The target is a YlmC/YmxH family sporulation protein from an Oscillospiraceae bacterium.

Target sequence: MDTFLKMQKKEVINADDGTRLGYVSDIEIDTQSGSIKAIRIPSSTRAFNLFGKNEDHIIAWERIKKIGDDIILIN

Starting nanobody, numbered sequentially along the chain: QVQLQESGGGLVQAGGSLRLSCAASGSISNIKSTGWYRQAPGKQRELLASIIRSGRTQYADSVKDRFTISRDNAKNTVYLQINSLKPEDTAVYYCNSFYQDDLGDADLYWGQGTQVTVSS

The predicted pose of the binder on its target:
């Protein structure tokens, strides 16, 4: 069982090549269903630069392959 | 299944350089990437640089131009060259390796850390 605080300590990693994407700062919730729709990685918690550094990366929940103790794997 | 051992830290004067080493053993063929981090007292751990299996590297803006990550496959060792050191670089430096095998096991394996202290 995870909490939002525990999720924020996990590193998001692309499972295809091992690229480190950063840490979760927020989640998007559908308040009608109570379902989590996405996780957010802001530019301030990312270790590397891509274009658009002033925008959050939003990762749809369906892209998450595994949530471990220290890691969130996405495709 | 993977053990990591950092080395190369120590006390150095401002402006100096160190080369940190992250030596890997165990099931090293399943390591897909390695990252270097640091954590100063009272601060959150931050990712500094990473290298994936193909050799592509990435760097945090805070250390670009001063730090270089590299890999020696013969020694199963990832290095972090840290140059032009400042007192604010004082921290414990950690490496980790992202492990993933064909059975679906995936996790991060951490070293124990190496202290870097920069005096003015």
């Amino acid at each position: 069982m995870d909490t939002f605080l525990k999720m924020q300590k996990k590193e998001v990693i692309n499972a295809d090549d091992g690229t480190r994407l950063g840490y979760v700062s927020d989640i998007e919730i559908d308040t009608q269903s109570g379902s989590i729709k996405a996780i957010r990685i802001p530019s301030s918690t990312r270790a590397f630069n891509l274009f658009g550094k002033n925008e959050d990366h939003i990762i749809a929940w369906e892209r998450i392959k595994k949530i471990g103790d220290d890691i969130i794997l996405i495709n | 299944q993977v053990q990591l051992q950092e080395s190369g830290g120590g006390l150095v004067q401002a402006g100096g350089s160190l080369r940190l080493s992250c030596a890997a053993s165990g099931s090293i063929s399943n390591i897909k990437s390695t990252g270097w981090y640091r954590q100063a007292p009272g601060k959150q751990r931050e990712l500094l640089a990473s290298i994936i299996r193909s050799g592509r590297t990435q760097y945090a803006d805070s250390v670009k131009d001063r730090f270089t990550i590299s890999r020696d496959n013969a020694k199963n060792t990832v290095y972090l060259q840290i140059n032009s050191l400042k007192p604010e670089d004082t921290a414990v430096y950690y490496c980790n390796s992202f492990y993933q095998d064909d059975l679906g096991d995936a996790d991060l394996y951490w070293g124990q850390g190496t202290q870097v202290t920069v005096s003015s």

All structures and effects described here come from computation, and none has been measured in an experiment.

The first variant makes the replacements S50R in CDR2 and S97R in CDR3 of the binder. Both serines lie at the edge of contact with target R20. The variant ranks far worse than the starting design and cannot be placed reliably on the target. Long, positively charged side chains beside a target arginine probably bring both crowding and repulsion.

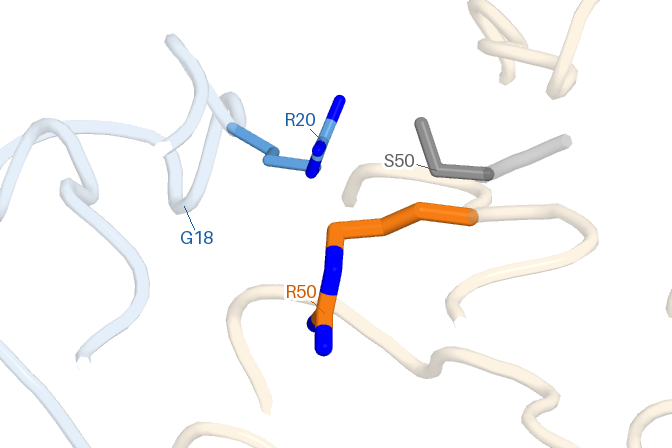
Close-up of S50R near target G18 and R20, with the old side chain in gray, the new one in orange and the target's residues in blue. Dashes in these pictures mark polar contacts in a single prediction; the text follows the consensus of the predictions, so the two can differ.

Again from the starting design, G35E in CDR1 is combined with S97W. The original residues only graze target R20. Predicted affinity decreases. E35 forms salt bridges with target R20 and R46, but it also sits close to the like charge of target E11, while W97 adds little contact. Binder Y37 loses its hydrogen bonds to target E11 and R20, which suggests that the new charge pairing comes at the expense of an existing polar network.

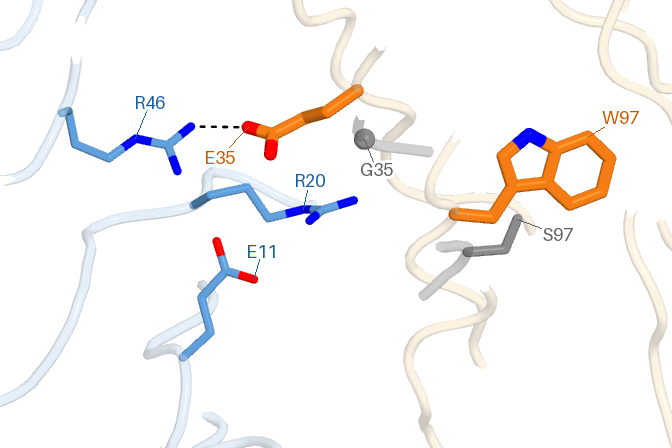
Close-up of G35E and S97W with target E11, R20 and R46.

Two CDR3 replacements follow, F98V and L108S. F98 lies against target I13, G18, I71 and L73, and L108 against target I13, D70 and I71. This variant ranks better and becomes the best design so far. V98 keeps contact with I13 and L73, whereas S108 only brushes I71 and L73. The binder shifts, bringing its Q100 onto target A15 and giving up the salt bridge from its R56 to target D17. Smaller side chains may let CDR3 settle more comfortably on this hydrophobic strand surface, though neither replacement can be credited alone.

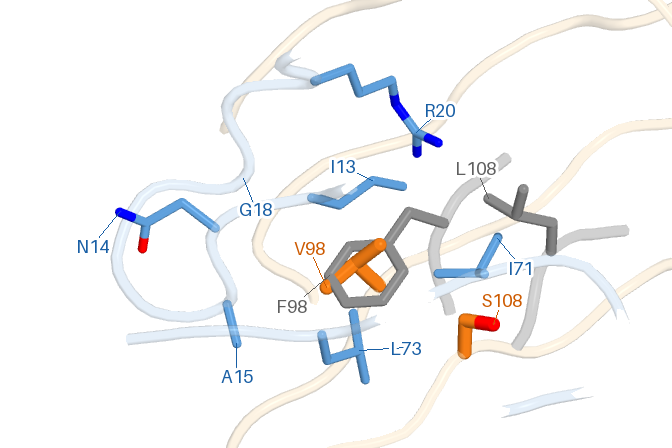
Close-up of F98V and L108S with target I13, A15, G18, I71 and L73.

On this new background, Q100E is paired with S108Y. Q100 rests on target A15 and hydrogen-bonds to target D16 and N75, while S108 makes only the light contacts just described. Predicted affinity increases, and both replacements are carried forward. E100 has no lasting contact, but Y108 covers target I71 and L73 and hydrogen-bonds to target D70. Binder S33 and N96 also gain hydrogen bonds to target R20, and the backbone of binder R45 gains one to target Y23. Tyrosine plausibly suits this site because its ring can cover nonpolar side chains while its hydroxyl can meet an acidic loop.

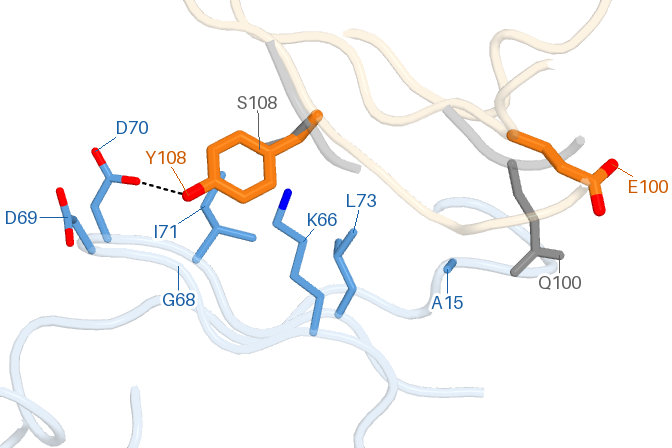
Close-up of S108Y and Q100E with target A15, D70, I71 and L73.

The next variant carries T34Q in CDR1 and A106S in CDR3. T34 is marginally in contact with target R20, and A106 sits against target K65 and L73. It ranks far below the best design so far. Q34 gains nothing, S106 touches its neighbors only loosely, and the backbone hydrogen bonds from binder S33 and N96 to R20 disappear. A hydroxyl may be a poor match for L73, or the longer residue at 34 may disturb the backbone around R20.

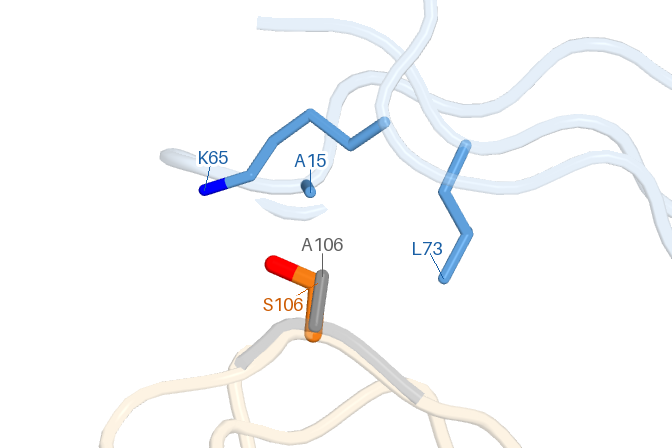
Close-up of A106S with target A15, K65 and L73.

S33V in CDR1 is tested together with S97R. S33 lies against target G18 and hydrogen-bonds to its backbone and to target R20, which S97 only skims. The result is a large decrease in predicted affinity. In a shifted pose, V33 contacts target D16, D17 and G18 without hydrogen bonding, R97 finds no steady partner, and binder Y37 loses its hold on target E11 and R20. Valine lacks the serine hydroxyl, a likely cost, although R97 may also contribute.

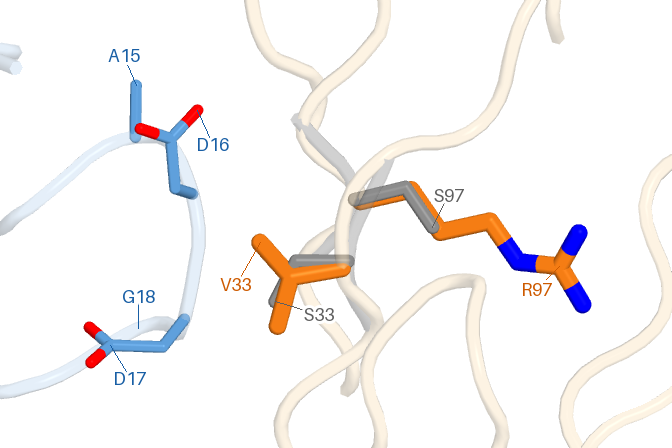
Close-up of S33V and S97R with target A15, D16, D17 and G18, the previous binder superimposed on the variant's pose.

Three CDR3 replacements are then made together: E100Q, L103N and Y108L. E100 and L103 have no persistent target contact, while Y108 engages target D70, I71 and L73. The variant ranks much worse. Q100 only brushes target A15 and L73, N103 stays clear of the target, and L108 lies against target I13 instead. The binder moves, and its R45 loses the hydrogen bond to target Y23 and a salt bridge to target D70. Loss of the tyrosine is the likeliest cause, since leucine can neither reach as far nor hydrogen-bond through its side chain.

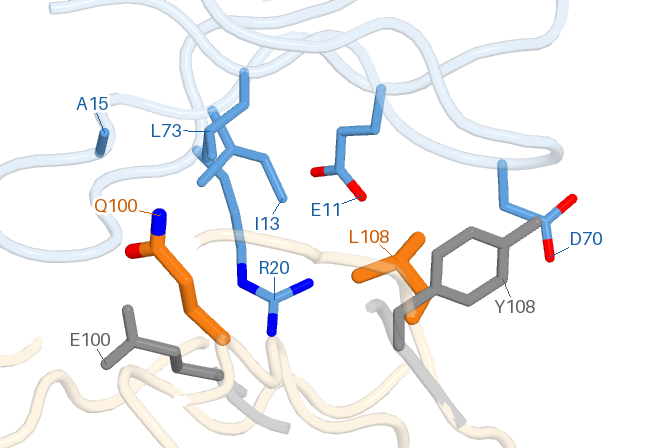
Close-up of Y108L and E100Q with target I13, A15, D70 and L73, the previous binder superimposed on the variant's pose.

Another variant combines T34Q, S50D and N96V. T34 and S50 sit at the fringe of target R20, whereas N96 in CDR3 hydrogen-bonds to it through both backbone and side chain. Predicted affinity decreases sharply, and no dependable binding arrangement emerges. Valine removes the amide that engages R20, and an aspartate nearby evidently does not compensate, but the individual effects cannot be separated.

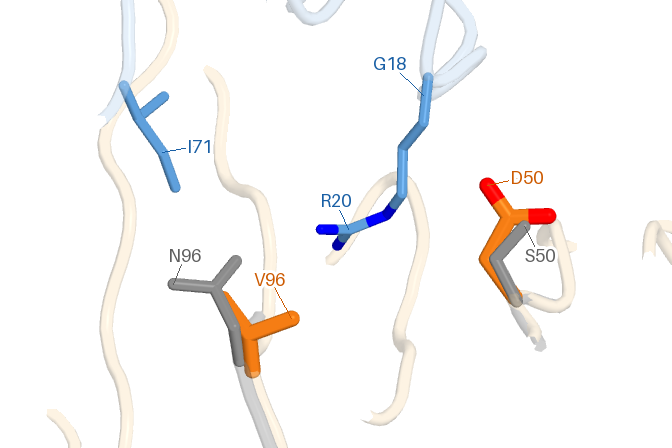
Close-up of S50D and N96V with target G18, R20 and I71, the variant superimposed on the earlier design's pose.

The replacements S33E, G35D and N96G also surround target R20. S33 and N96 hydrogen-bond to it, S33 additionally meets target G18, and G35 is only just in reach of R20. This combination ranks far worse, with the binder's position left uncertain. Acids might seem natural partners for an arginine, but target E11, D16 and D17 are nearby and could repel them. Glycine at 96 also gives up a hydrogen-bonding side chain.

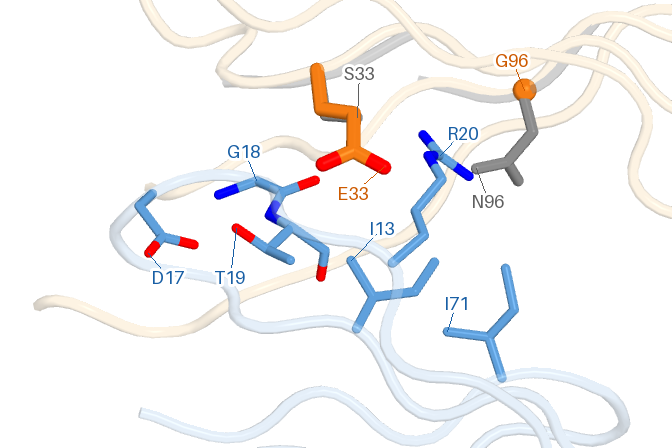
Close-up of S33E and N96G with target D17, G18, T19 and R20, the variant superimposed on the earlier design's pose.

S33Y and N96D change the same pair of hydrogen-bond partners of target R20, this time keeping a hydroxyl at 33 and the side-chain size at 96. The variant falls far behind the best design so far and yields no trustworthy model of the complex. Tyrosine is probably too large for the space against target G18, and aspartate cannot donate a hydrogen bond as asparagine does. Either could account for the result.

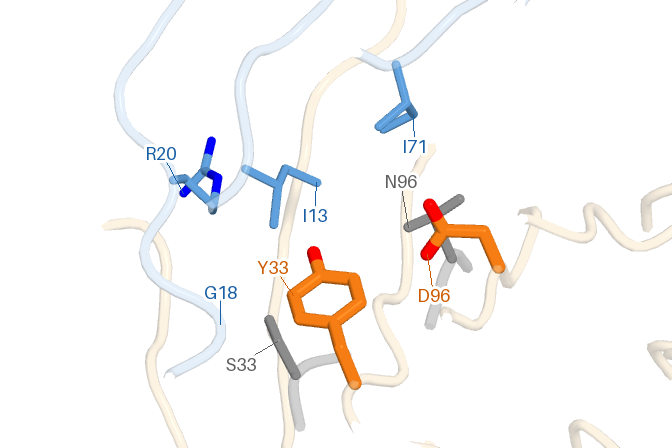
Close-up of S33Y and N96D with target I13, G18, R20 and I71.

N96D next appears with G35H and Y108G. G35 and N96 are the marginal and the hydrogen-bonded neighbors of target R20, respectively, and Y108 spans target D70, I71 and L73. Predicted affinity decreases greatly, and the binder again has no well-defined position. The variant adds bulk beside R20 while removing the ring from the hydrophobic patch, so it likely disrupts both regions at once.

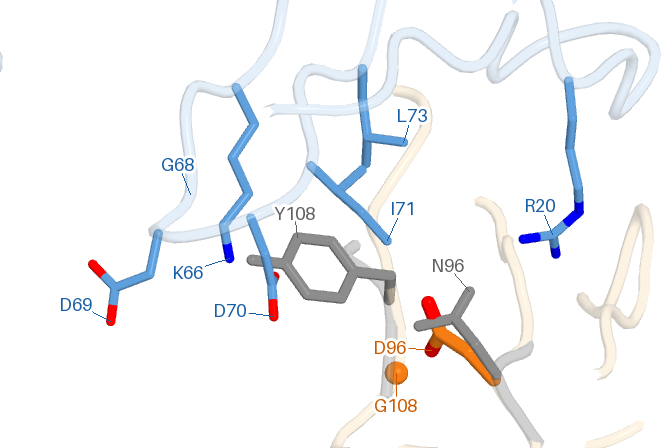
Close-up of Y108G and N96D with target R20, D70, I71 and L73, the variant superimposed on the earlier design's pose.

I52K in CDR2 is paired with A106E in CDR3. I52 rests against target G18, and A106 against target K65 and L73. The pair ranks far worse, and the modelled placement is unreliable. Each new charge has a potential partner nearby, target D17 for the lysine and K65 for the glutamate. However, both replace nonpolar residues in close contact, where burying a long, charged side chain may cost more than a salt bridge returns.

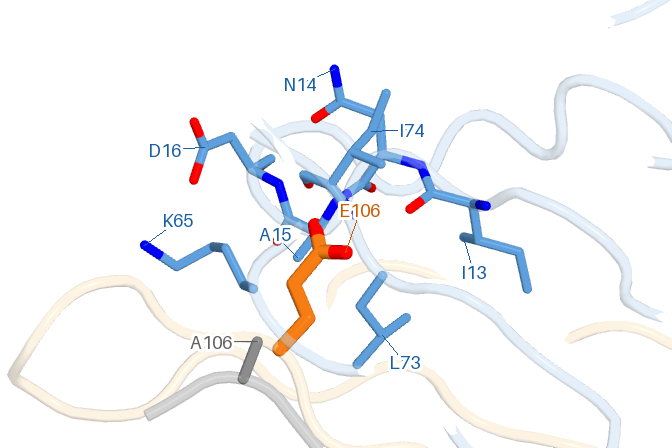
Close-up of A106E with target A15, D16, K65 and L73, the variant superimposed on the earlier design's pose.

A further variant introduces I52H and Q58E in CDR2 and D102E in CDR3. I52 contacts target G18, Q58 grazes target R20, and D102 has no stable contact. Predicted affinity increases, and the best design so far now includes all three replacements. H52 hydrogen-bonds to the backbone of target D17 and lies against target T19, while neither glutamate holds a contact. The histidine is the most plausible contributor, since its compact polar ring suits an exposed loop backbone, but it is not tested alone.

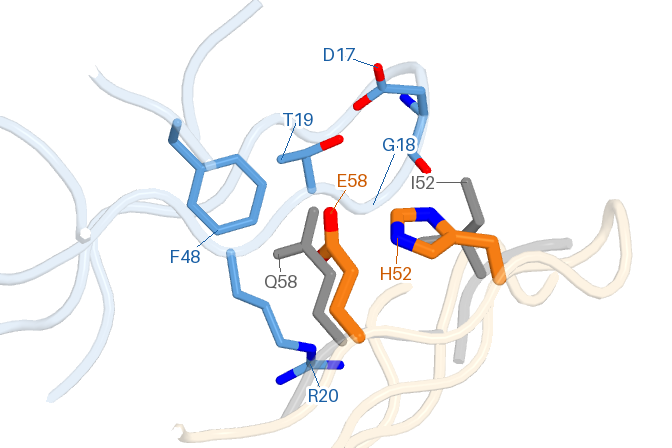
Close-up of I52H and Q58E with target D17, G18, T19 and R20.

From this design, R56K in CDR2 is combined with E100Q and L103N. R56 hydrogen-bonds to target T19, and the other two residues have no regular partner. The ranking is essentially unchanged, and the replacements are not kept. K56 loses the contact with T19 and N103 makes none, while Q100 regains target A15, D16 and N75, so gains and losses may cancel. That E100Q and L103N are tolerated here supports the inference that Y108L caused the earlier decrease.

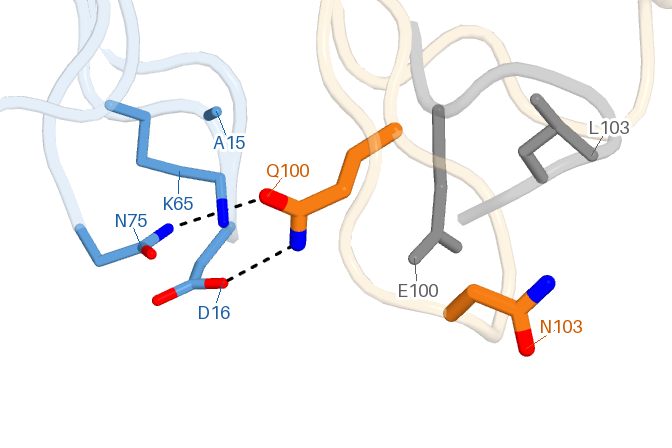
Close-up of E100Q and L103N with target A15, D16, K65 and N75.

The CDR1 replacements K32R and S33T are made along with S97L. K32 lightly touches the target loop from A15 to G18, S33 hydrogen-bonds to target G18 and R20, and S97 borders R20. The variant ranks much worse. R32 gains a salt bridge to target D16 and a hydrogen bond to the backbone of target A15, but T33 only rests against G18 and L97 makes no steady contact. Binder N96 also loses its hydrogen bonds to R20. Even the extra methyl group of threonine may upset this geometry, and the new bonds to the loop apparently cannot make up for it.

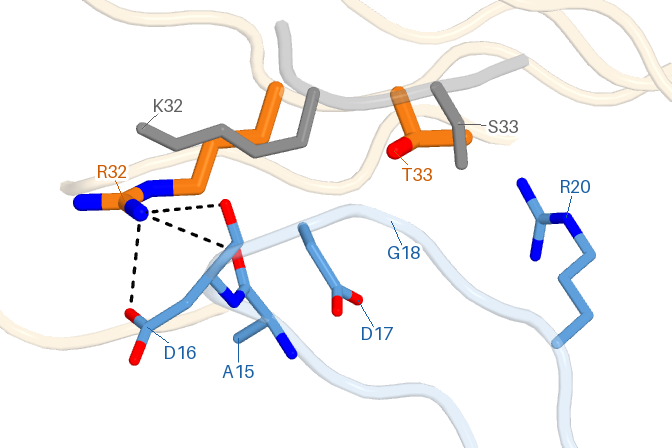
Close-up of S33T and K32R with target A15, D16, G18 and R20.

T34R, S97G and D107T are tested as a group. T34 and S97 are peripheral to target R20, and D107 in CDR3 forms a salt bridge with target K66. A large decrease in predicted affinity follows. R34 remains peripheral, G97 loses contact, and T107 only grazes target I71. The pose shifts, separating binder R45 from target Y23 and D70. The lost salt bridge is one likely cause, and a flexible glycine may also loosen the base of CDR3.

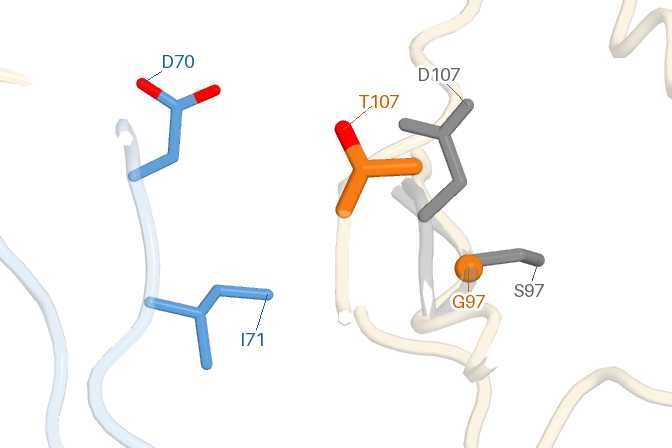
Close-up of D107T and S97G with target D70 and I71, the previous binder superimposed on the variant's pose.

V98A and D107A shorten two CDR3 side chains. V98 lies against target I13 and L73, and D107 pairs with target K66. This variant ranks far worse than the best design so far. A98 only skims target I13 and R20, A107 only skims target I71, and binder Y108 loses its hydrogen bond to target D70. Alanine seems too small to cover the hydrophobic patch at 98, and it cannot replace the charge at 107.

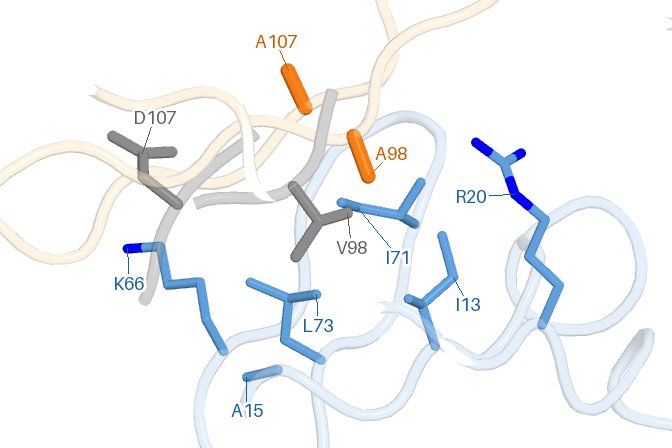
Close-up of V98A and D107A with target I13, K66, I71 and L73.

The best design overall carries I52H, Q58E, F98V, Q100E, D102E and L108Y relative to the start. It ranks far better than the starting nanobody, and its interface is predicted with confidence.

Final sequence: QVQLQESGGGLVQAGGSLRLSCAASGSISNIKSTGWYRQAPGKQRELLASIHRSGRTEYADSVKDRFTISRDNAKNTVYLQINSLKPEDTAVYYCNSVYEDELGDADYYWGQGTQVTVSS

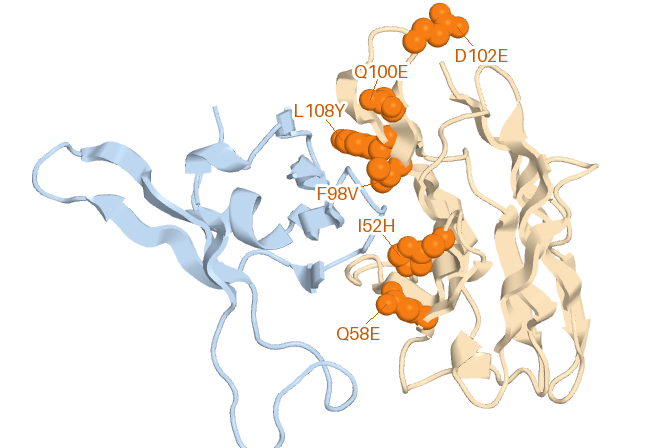
The whole final complex, with the target in pale blue, the binder in pale orange and the side chains that differ from the start as orange spheres.

Taken together, the predictions favor a binder that surrounds target R20 with neutral hydrogen-bonding residues: serine at 33, tyrosine at 37, which also engages target E11, and asparagine at 96, with L47 providing nonpolar contact. On the hydrophobic patch of target I13, I71 and L73, they favor a medium-sized valine at 98, a small nonpolar alanine at 106 and a tyrosine at 108 that also reaches target D70. Binder W110 adds contact with D70 and I71, and salt bridges run from binder R45 to target D70 and from binder D107 to target K66. Histidine at 52 appears to suit the target loop from D17 to T19, while positions 56, 100 and 103 seem more tolerant.

The predictions disfavor added bulk or charge near target R20, at binder positions 33, 34, 35, 50 and 97, as well as loss of N96, D107 or Y108 and trimming of V98 to alanine. Because replacements are always tested in combination, these preferences for single positions remain inferences. In these models, a new salt bridge does not pay off when the existing hydrogen bonds to R20 are lost with it.